Engineer: The target is RNA polymerase sigma-70 factor (ECF subfamily) from Actinomycetes, possibly just one domain.

Target sequence: MTVGSATERAACVDTAFLVEGVIERETAGLLAYFMRRVSPIEDAADLLAETFLVLWRRADAVPQDHAAARMWTYGVARRVLATHRRASNRRSALADRLRHELAIQPGRIDDDKIGPLDHLHTALTRLPDLDQEIVRLVHWEGLSLVEVAGVLGRRQGTIRSRYHRARKLLKRGLESA

Starting minibinder: MDRDEAREIIKRLIRRLLRSKDDEDIIEVVKEGESMLKKNGFDDDDKRFILKIFLVIIRVIGSGEVVKEVEELFEKI

Computed backbone of the complex, before any changes:
């Protein structure tokens, strides 16, 4: 990431077109990715904006290959989301402390109606965190296992083994329901 | 241009676009964005980047008619 002018960041014409292409191809998927994982919509908007700003600042690091650029971009989105979650956890803890000091009770949360997606969600929560994310990236974001390995920074063999085991466990859980 | 200012402008405009209820709301956000770009002295590369973001999001949420109208507005910038 450079501190130079915007002209220096865009000095290579191919680099500028590459970033614009990623934005064209990936924005709908990135928005969906964030909206599935955060609430309210303003948080998803913020995370999308932060992801685009990283693309702009590190335009020279974006791979030329479309699949590699997609993996790189989802890696950025994942890191942006992780930073947000750490900040959100701190705000939630502060909010809980303030509610206690002010004797304010949070509103009751009604249980949602249980449907087929709720049974899948329940089965997912029983998996290790890494396996849950592998399954989500494959089935929600449509990434190949190679792409998932790149996004998560793990060996392909590890991702394949974990995915196949997780899929078998999920299949058994859904068939028993 | 101050990177913190650009970040806040981009976040504000994306938030407003995603909360838009119809094409009229989208056009109002676009006009606000144009005014902000003019007032804040963005260079041409930053303007093009911000406009690309808006166009892509508007193509996801807006009608074909509003997309065409926005594209025509941005040709003047």
């Amino acid at each position: 990431m450079t501190v130079g002018s915007a002209t220096e960041r865009a000095a290579c014409v191919d680099t500028a077109f590459l970033v614009e292409g990623v934005i064209e191809r990936e924005t709908a998927g990135l928005l969906a990715y964030f909206m599935r994982r955060v609430s309210p919509i303003e948080d998803a908007a913020d995370l999308l904006a932060e992801t685009f700003l990283v693309l702009w600042r590190r335009a020279d690091a974006v791979p030329q290959d479309h699949a590699a650029a997609r993996m790189w971009t989802y890696g950025v989105a994942r890191r942006v989301l992780a930073t947000h979650r750490r900040a959100s956890n701190r705000r939630s803890a502060l909010a809980d402390r303030l509610r206690h000091e002010l004797a304010i009770q949070p509103g009751r949360i009604d249980d949602d109606k249980i449907g087929p997606l709720d049974h899948l969600h329940t089965a997912l929560t029983r998996l290790p965190d890494l396996d849950q994310e592998i399954v989500r990236l494959v089935h929600w974001e449509g990434l190949s296992l190679v792409e998932v390995a790149g996004v998560l920074g793990r060996r392909q063999g590890t991702i394949r083994s974990r995915y196949h085991r997780a899929r078998k466990l999920l299949k058994r859980g859904l068939e028993s329901a | 241009m101050d990177r913190d200012e650009a970040r806040e402008i981009i976040k504000r405009l994306i938030r407003r676009l995603l909360r838009s209820k119809d094409d009229e709301d989208i056009i109002e956000v676009v006009k606000e964005g144009e005014s902000m770009l003019k007032k804040n002295g963005f260079d041409d590369d930053d303007k093009r980047f911000i406009l690309k973001i808006f166009l892509v999001i508007i193509r996801v949420i807006g009608s074909g008619e509003v997309v065409k109208e926005v594209e025509e507005l941005f040709e003047k910038i």

Analyst: Every structure and outcome here is a computed prediction, not a laboratory measurement.

Engineer: What happens with R15G and D46T? Binder Arg15 touches target Glu42 and Ala45 and forms a salt bridge with target Asp46, while the binder's own Asp46 hydrogen-bonds to target Trp56.

Analyst: Predicted binding is about the same, so the starting design remains the baseline. Gly15 only grazes Ala45, and Thr46 rests against Trp56. The lost polar bonds may be dispensable, or the edits may offset each other.

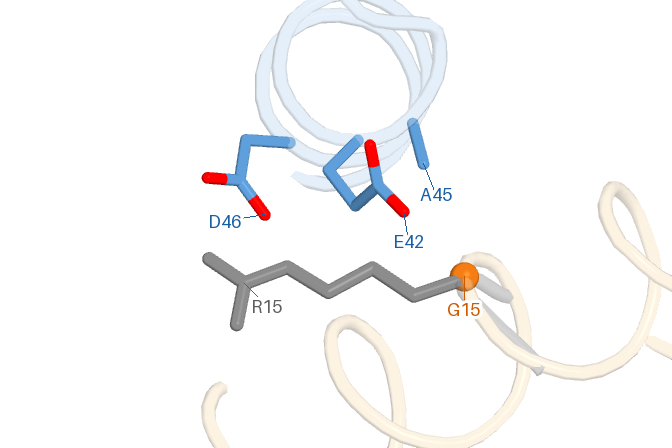
R15G beside target Glu42, Ala45 and Asp46, with the old side chain gray, the new one orange and target residues blue. Each close-up shows one of several predicted models, with close polar atoms joined by dashes; the text goes by what most predictions agree on, which may be fewer bonds.

Engineer: And D45V with K52V? Binder Asp45 touches target Trp56, and Lys52 lies along target Glu20 and Glu24, pairing with the latter's charge.

Analyst: This design is predicted to bind worse and is dropped. It has no reliable placement on the target, so contacts cannot show which edit matters.

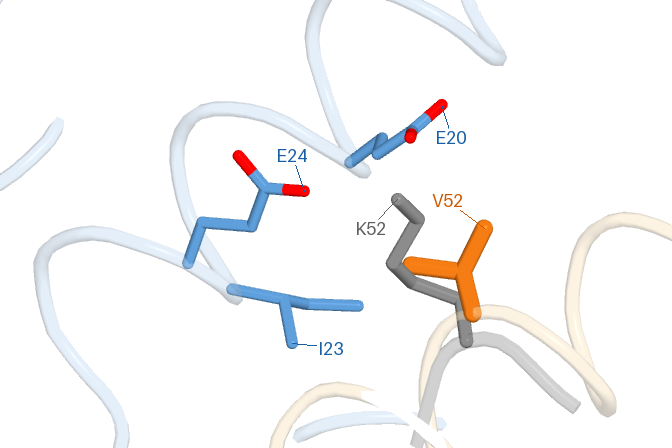
K52V beside target Glu20, Ile23 and Glu24.

Engineer: What about L18V alone? Binder Leu18 nestles against target Leu31, Ile41 and Ala45.

Analyst: It is predicted to bind worse, so Leu18 stays. The binding geometry becomes uncertain, but valine is probably too short for this hydrophobic patch, and it suits helices less well.

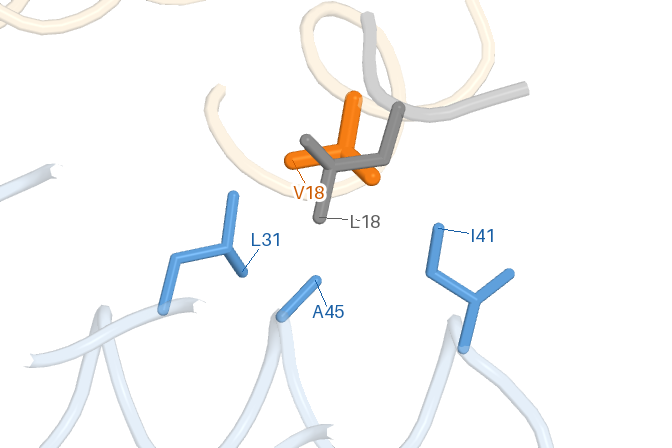
L18V beside target Leu31, Ile41 and Ala45.

Engineer: How do E8S and R19L fare? Binder Glu8 has no consistent partner, and Arg19 makes a salt bridge with target Glu42.

Analyst: Predicted binding hardly changes, and neither is kept. Ser8 stays unengaged, while Leu19 touches Glu42 and Ala45. The binder repositions, gaining contact with target Leu53 and Trp56 as Leu18 leaves target Leu31, so gains may balance losses.

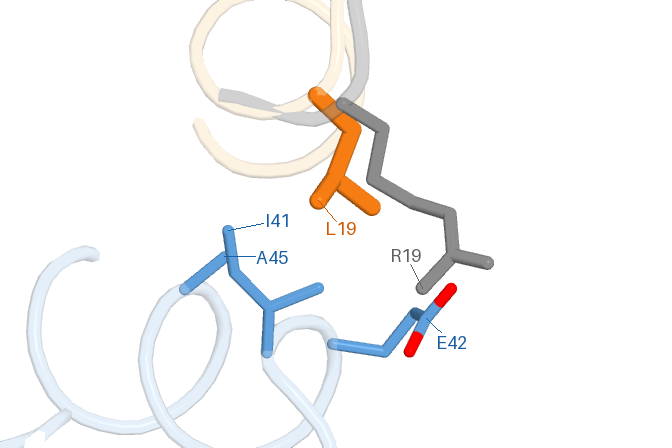
R19L beside target Ile41, Glu42 and Ala45, with the old binder overlaid on the new pose.

Engineer: And D43Q with F49L? Binder Asp43 sits in a loop without lasting target contact, while Phe49 meets target Ile23, Phe52 and Trp56.

Analyst: The pair is predicted to bind worse and is set aside. No dependable pose emerges. Leucine may fill that aromatic patch less well, though the loop edit could contribute.

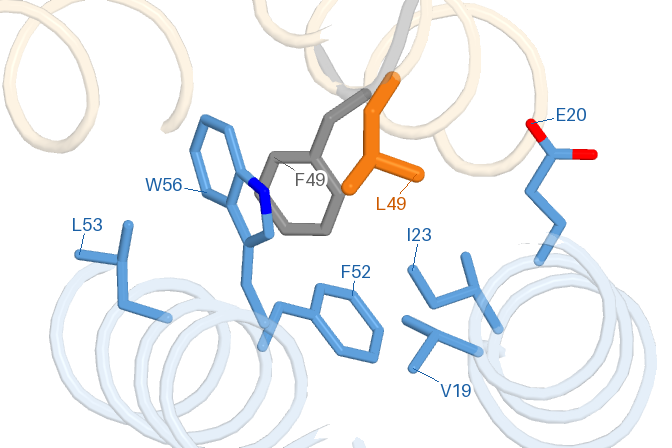
F49L beside target Val19, Glu20, Ile23, Phe52, Leu53 and Trp56.

Engineer: What do R3E and I14T do? Binder Arg3 is near target Arg57, also positive, and Ile14 touches target Ala45 and Ala49.

Analyst: This design is predicted to bind far better and becomes the baseline. Glu3 forms a salt bridge with Arg57 and leans on target Trp56. Thr14 retains only Ala45, and binder Phe49 picks up target Val19. Turning repulsion into attraction is a plausible explanation, but neither edit is tested alone.

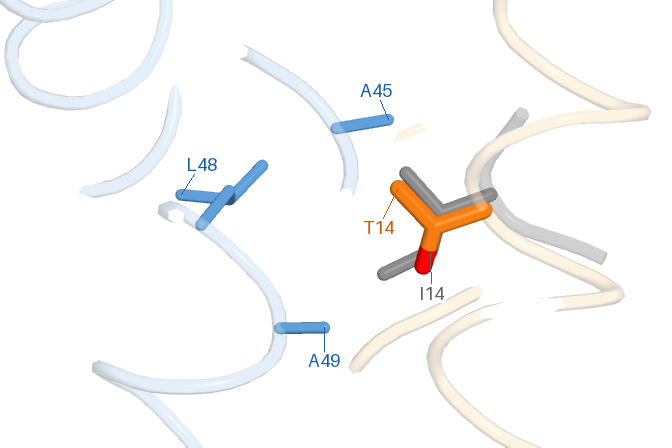
I14T beside target Ala45, Leu48 and Ala49.

Engineer: How about R7M and D46Y? Binder Arg7 pairs with target Glu50 and touches Leu53, near the like-charged Arg57. Binder Asp46 hydrogen-bonds to target Trp56.

Analyst: Together they are predicted to bind worse, so the baseline holds. Met7 touches target Ala49, Glu50 and Leu53, and Tyr46 meets Leu53 and Trp56, which binder Glu3 loses. The added hydrophobic contact may not repay the lost salt bridge and hydrogen bond.

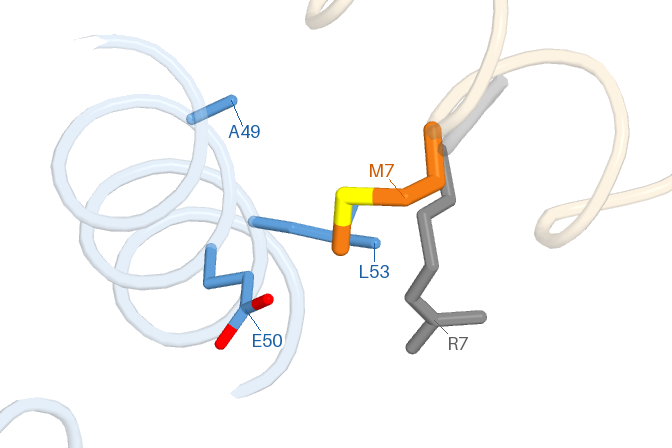
R7M beside target Ala49, Glu50 and Leu53.

Engineer: And F49W with R59W? Binder Phe49 contacts target Val19, Ile23 and Trp56, and Arg59 pairs with target Glu24.

Analyst: The design is predicted to bind far worse and is discarded. Its position on the target is unresolved, so crowding by either bulky tryptophan is only a guess.

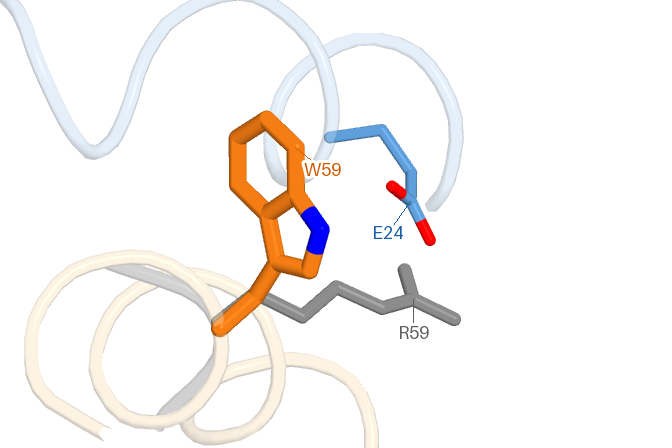
R59W beside target Glu24, with the variant overlaid on the earlier design's pose.

Engineer: What about V56Q alone? Binder Val56 sits against target Ile23, Glu24 and Thr27.

Analyst: It is predicted to bind better, and Gln56 joins the baseline. It touches the same residues, while binder Arg59 loses its salt bridge to Glu24. The contacts don't explain the gain, though glutamine may suit this partly polar surface and favors helices more than valine does.

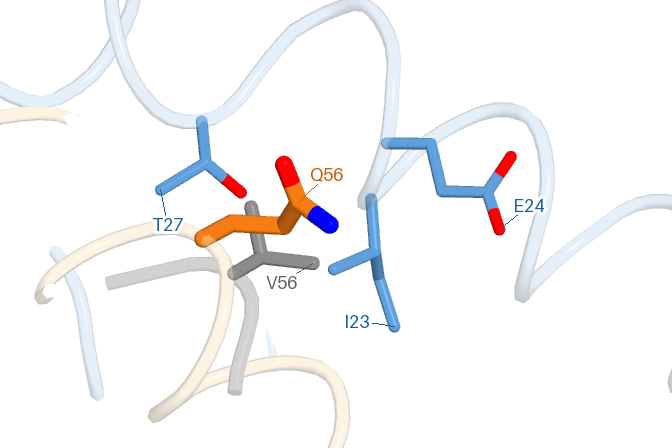
V56Q beside target Ile23, Glu24 and Thr27.

Engineer: How does M1Y fare with F49W? Binder Met1 touches target Trp56, and Phe49 lies against target Val19, Ile23, Phe52 and Trp56.

Analyst: This combination is predicted to bind worse and isn't kept. Tyr1 still touches Trp56, but binder Glu3 no longer does. Trp49 meets target Ala16 and Val19, abandoning the rest of the patch. It may be too large to fit there, although F49W never appears alone.

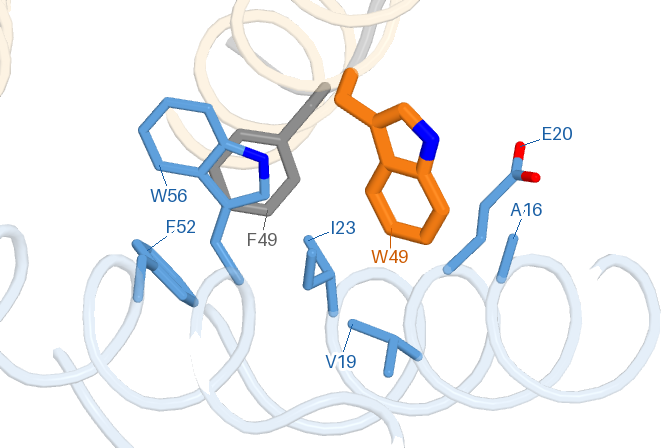
F49W beside target Ala16, Val19, Glu20, Ile23, Phe52 and Trp56.

Engineer: And D43S with Q56V? Binder Asp43 has no regular partner, and Gln56 contacts target Ile23, Glu24 and Thr27.

Analyst: They are predicted to bind far worse, leaving the baseline unchanged. Ser43 stays off the target, Val56 keeps the same neighbors, and binder Arg59 regains its bridge to Glu24. The decline fits the earlier preference for glutamine, but Ser43 may add to it, perhaps by altering the loop.

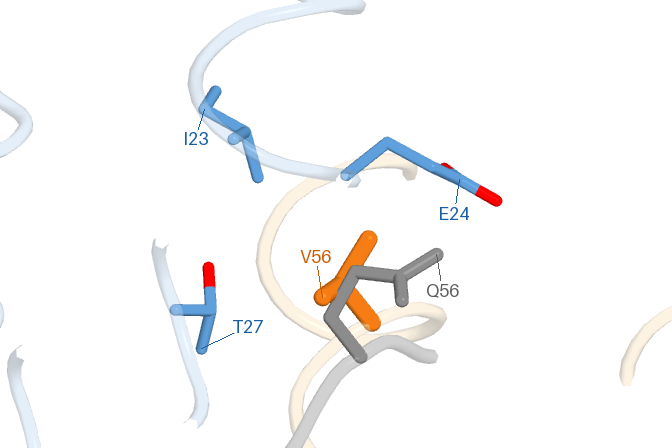
Q56V beside target Ile23, Glu24 and Thr27.

Engineer: What follows from L13V and K52I? Binder Leu13 doesn't engage the target, while Lys52 touches target Glu20 and pairs with Glu24.

Analyst: The design is predicted to bind better, and both edits enter the baseline. Val13 stays clear of the target. Ile52 gives up the salt bridge but touches Glu20 and target Ile23, possibly extending the hydrophobic patch. Valine here accompanied a decline, so length or the partner edits may matter.

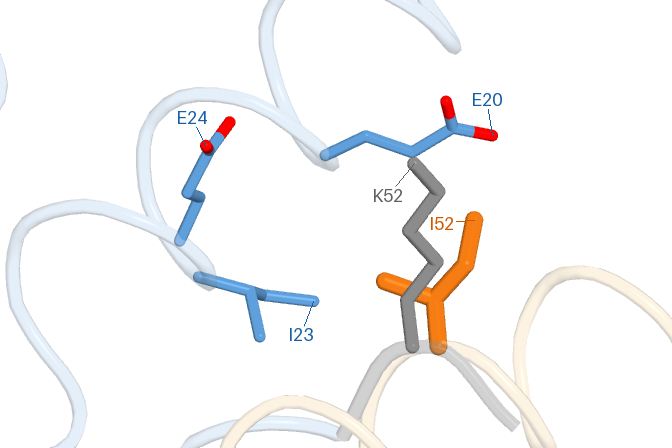
K52I beside target Glu20, Ile23 and Glu24.

Engineer: And R48N with I53V? Binder Arg48 forms a salt bridge with target Glu20, and Ile53 touches target Ile23 and Phe52.

Analyst: Predicted binding stays roughly level, so neither carries forward. Asn48 hydrogen-bonds to Glu20, and Val53 keeps only Phe52. Binder Val60 gains target Thr27, while Glu3 loses target Trp56. Keeping a polar bond and some hydrophobic contact may be enough.

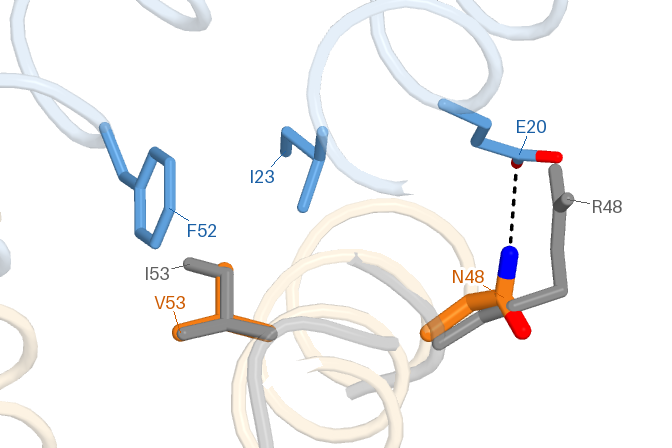
I53V and R48N beside target Glu20, Ile23 and Phe52.

Engineer: What about M1L and I10W? Binder Met1 rests on target Trp56, and Ile10 on target Ala49 and Leu53.

Analyst: This design is predicted to bind far worse and is left behind. Leu1 keeps Trp56, and Trp10 adds target Phe52 to its neighbors. Binder Ala6 gains Trp56, while Glu3 leaves it to lie against target Arg57. The large ring may disturb the fit between helices, though its effect isn't isolated.

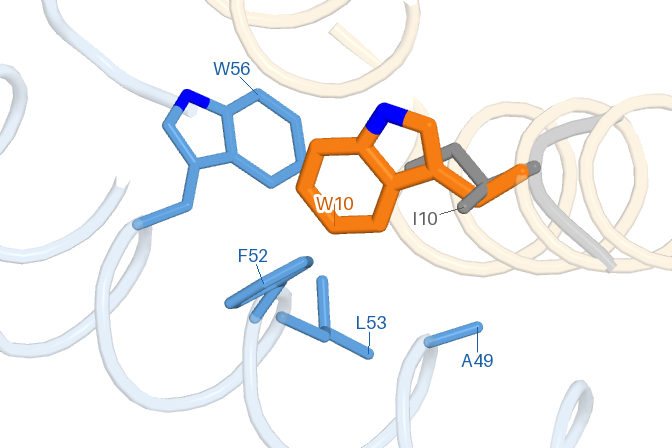
I10W beside target Ala49, Phe52, Leu53 and Trp56.

Engineer: And L18F with R19Q? Binder Leu18 contacts target Leu31, Ile41 and Ala45, while Arg19 touches Ile41 and pairs with target Glu42.

Analyst: The pair is predicted to bind worse, so the baseline stands. Phe18 keeps the same neighbors, and Gln19 hydrogen-bonds to Glu42 but loses Ile41. Since R19L was tolerated in an earlier design, the ring's fit is the likelier cause, though unproven.

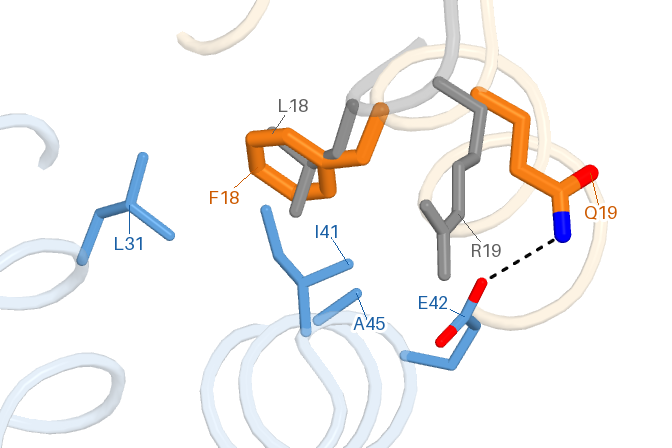
L18F and R19Q beside target Leu31, Ile41, Glu42 and Ala45.

Engineer: Which design is best overall?

Analyst: The one carrying R3E, L13V, I14T, K52I and V56Q. It is predicted to bind far better than the start, with a confidently modelled interface.

Final sequence: MDEDEAREIIKRVTRRLLRSKDDEDIIEVVKEGESMLKKNGFDDDDKRFILIIFLQIIRVIGSGEVVKEVEELFEKI

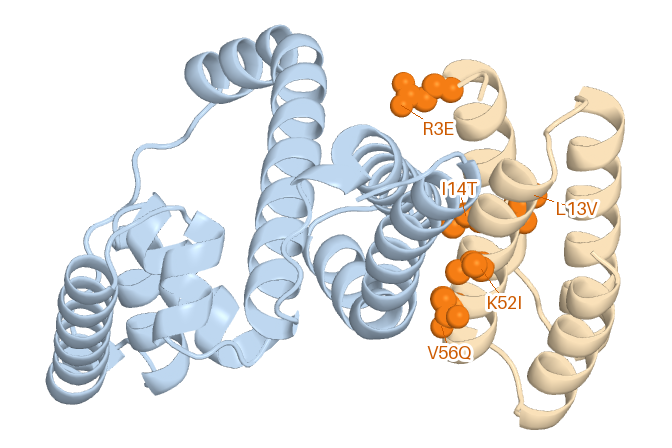
The whole final complex, with the target pale blue, the binder pale orange and side chains that differ from the start as orange spheres.

Engineer: What does this target want from a binder?

Analyst: The predictions favor closely fitted hydrophobic side chains on the binder's first and third helices, flanked by complementary charges. On the first, they favor Leu18 against target Leu31, Ile41 and Ala45, and Ile10 against target Ala49 and Leu53. Acidic Glu3 suits target Arg57, while basic Arg7 and Lys11 face target Glu50.

On the third, they favor Phe49 amid target Val19, Ile23, Phe52 and Trp56, Ile52 beside target Ile23, and polar Gln56 near target Glu24 and Thr27. Salt bridges from binder positions 15, 19, 48 and 59 appear less essential.

The predictions argue against valine at binder positions 18 and 56. More tentatively, because those edits come paired, they discourage a positive charge at 3, methionine at 7, larger rings at 10, 18 or 49, and leucine at 49.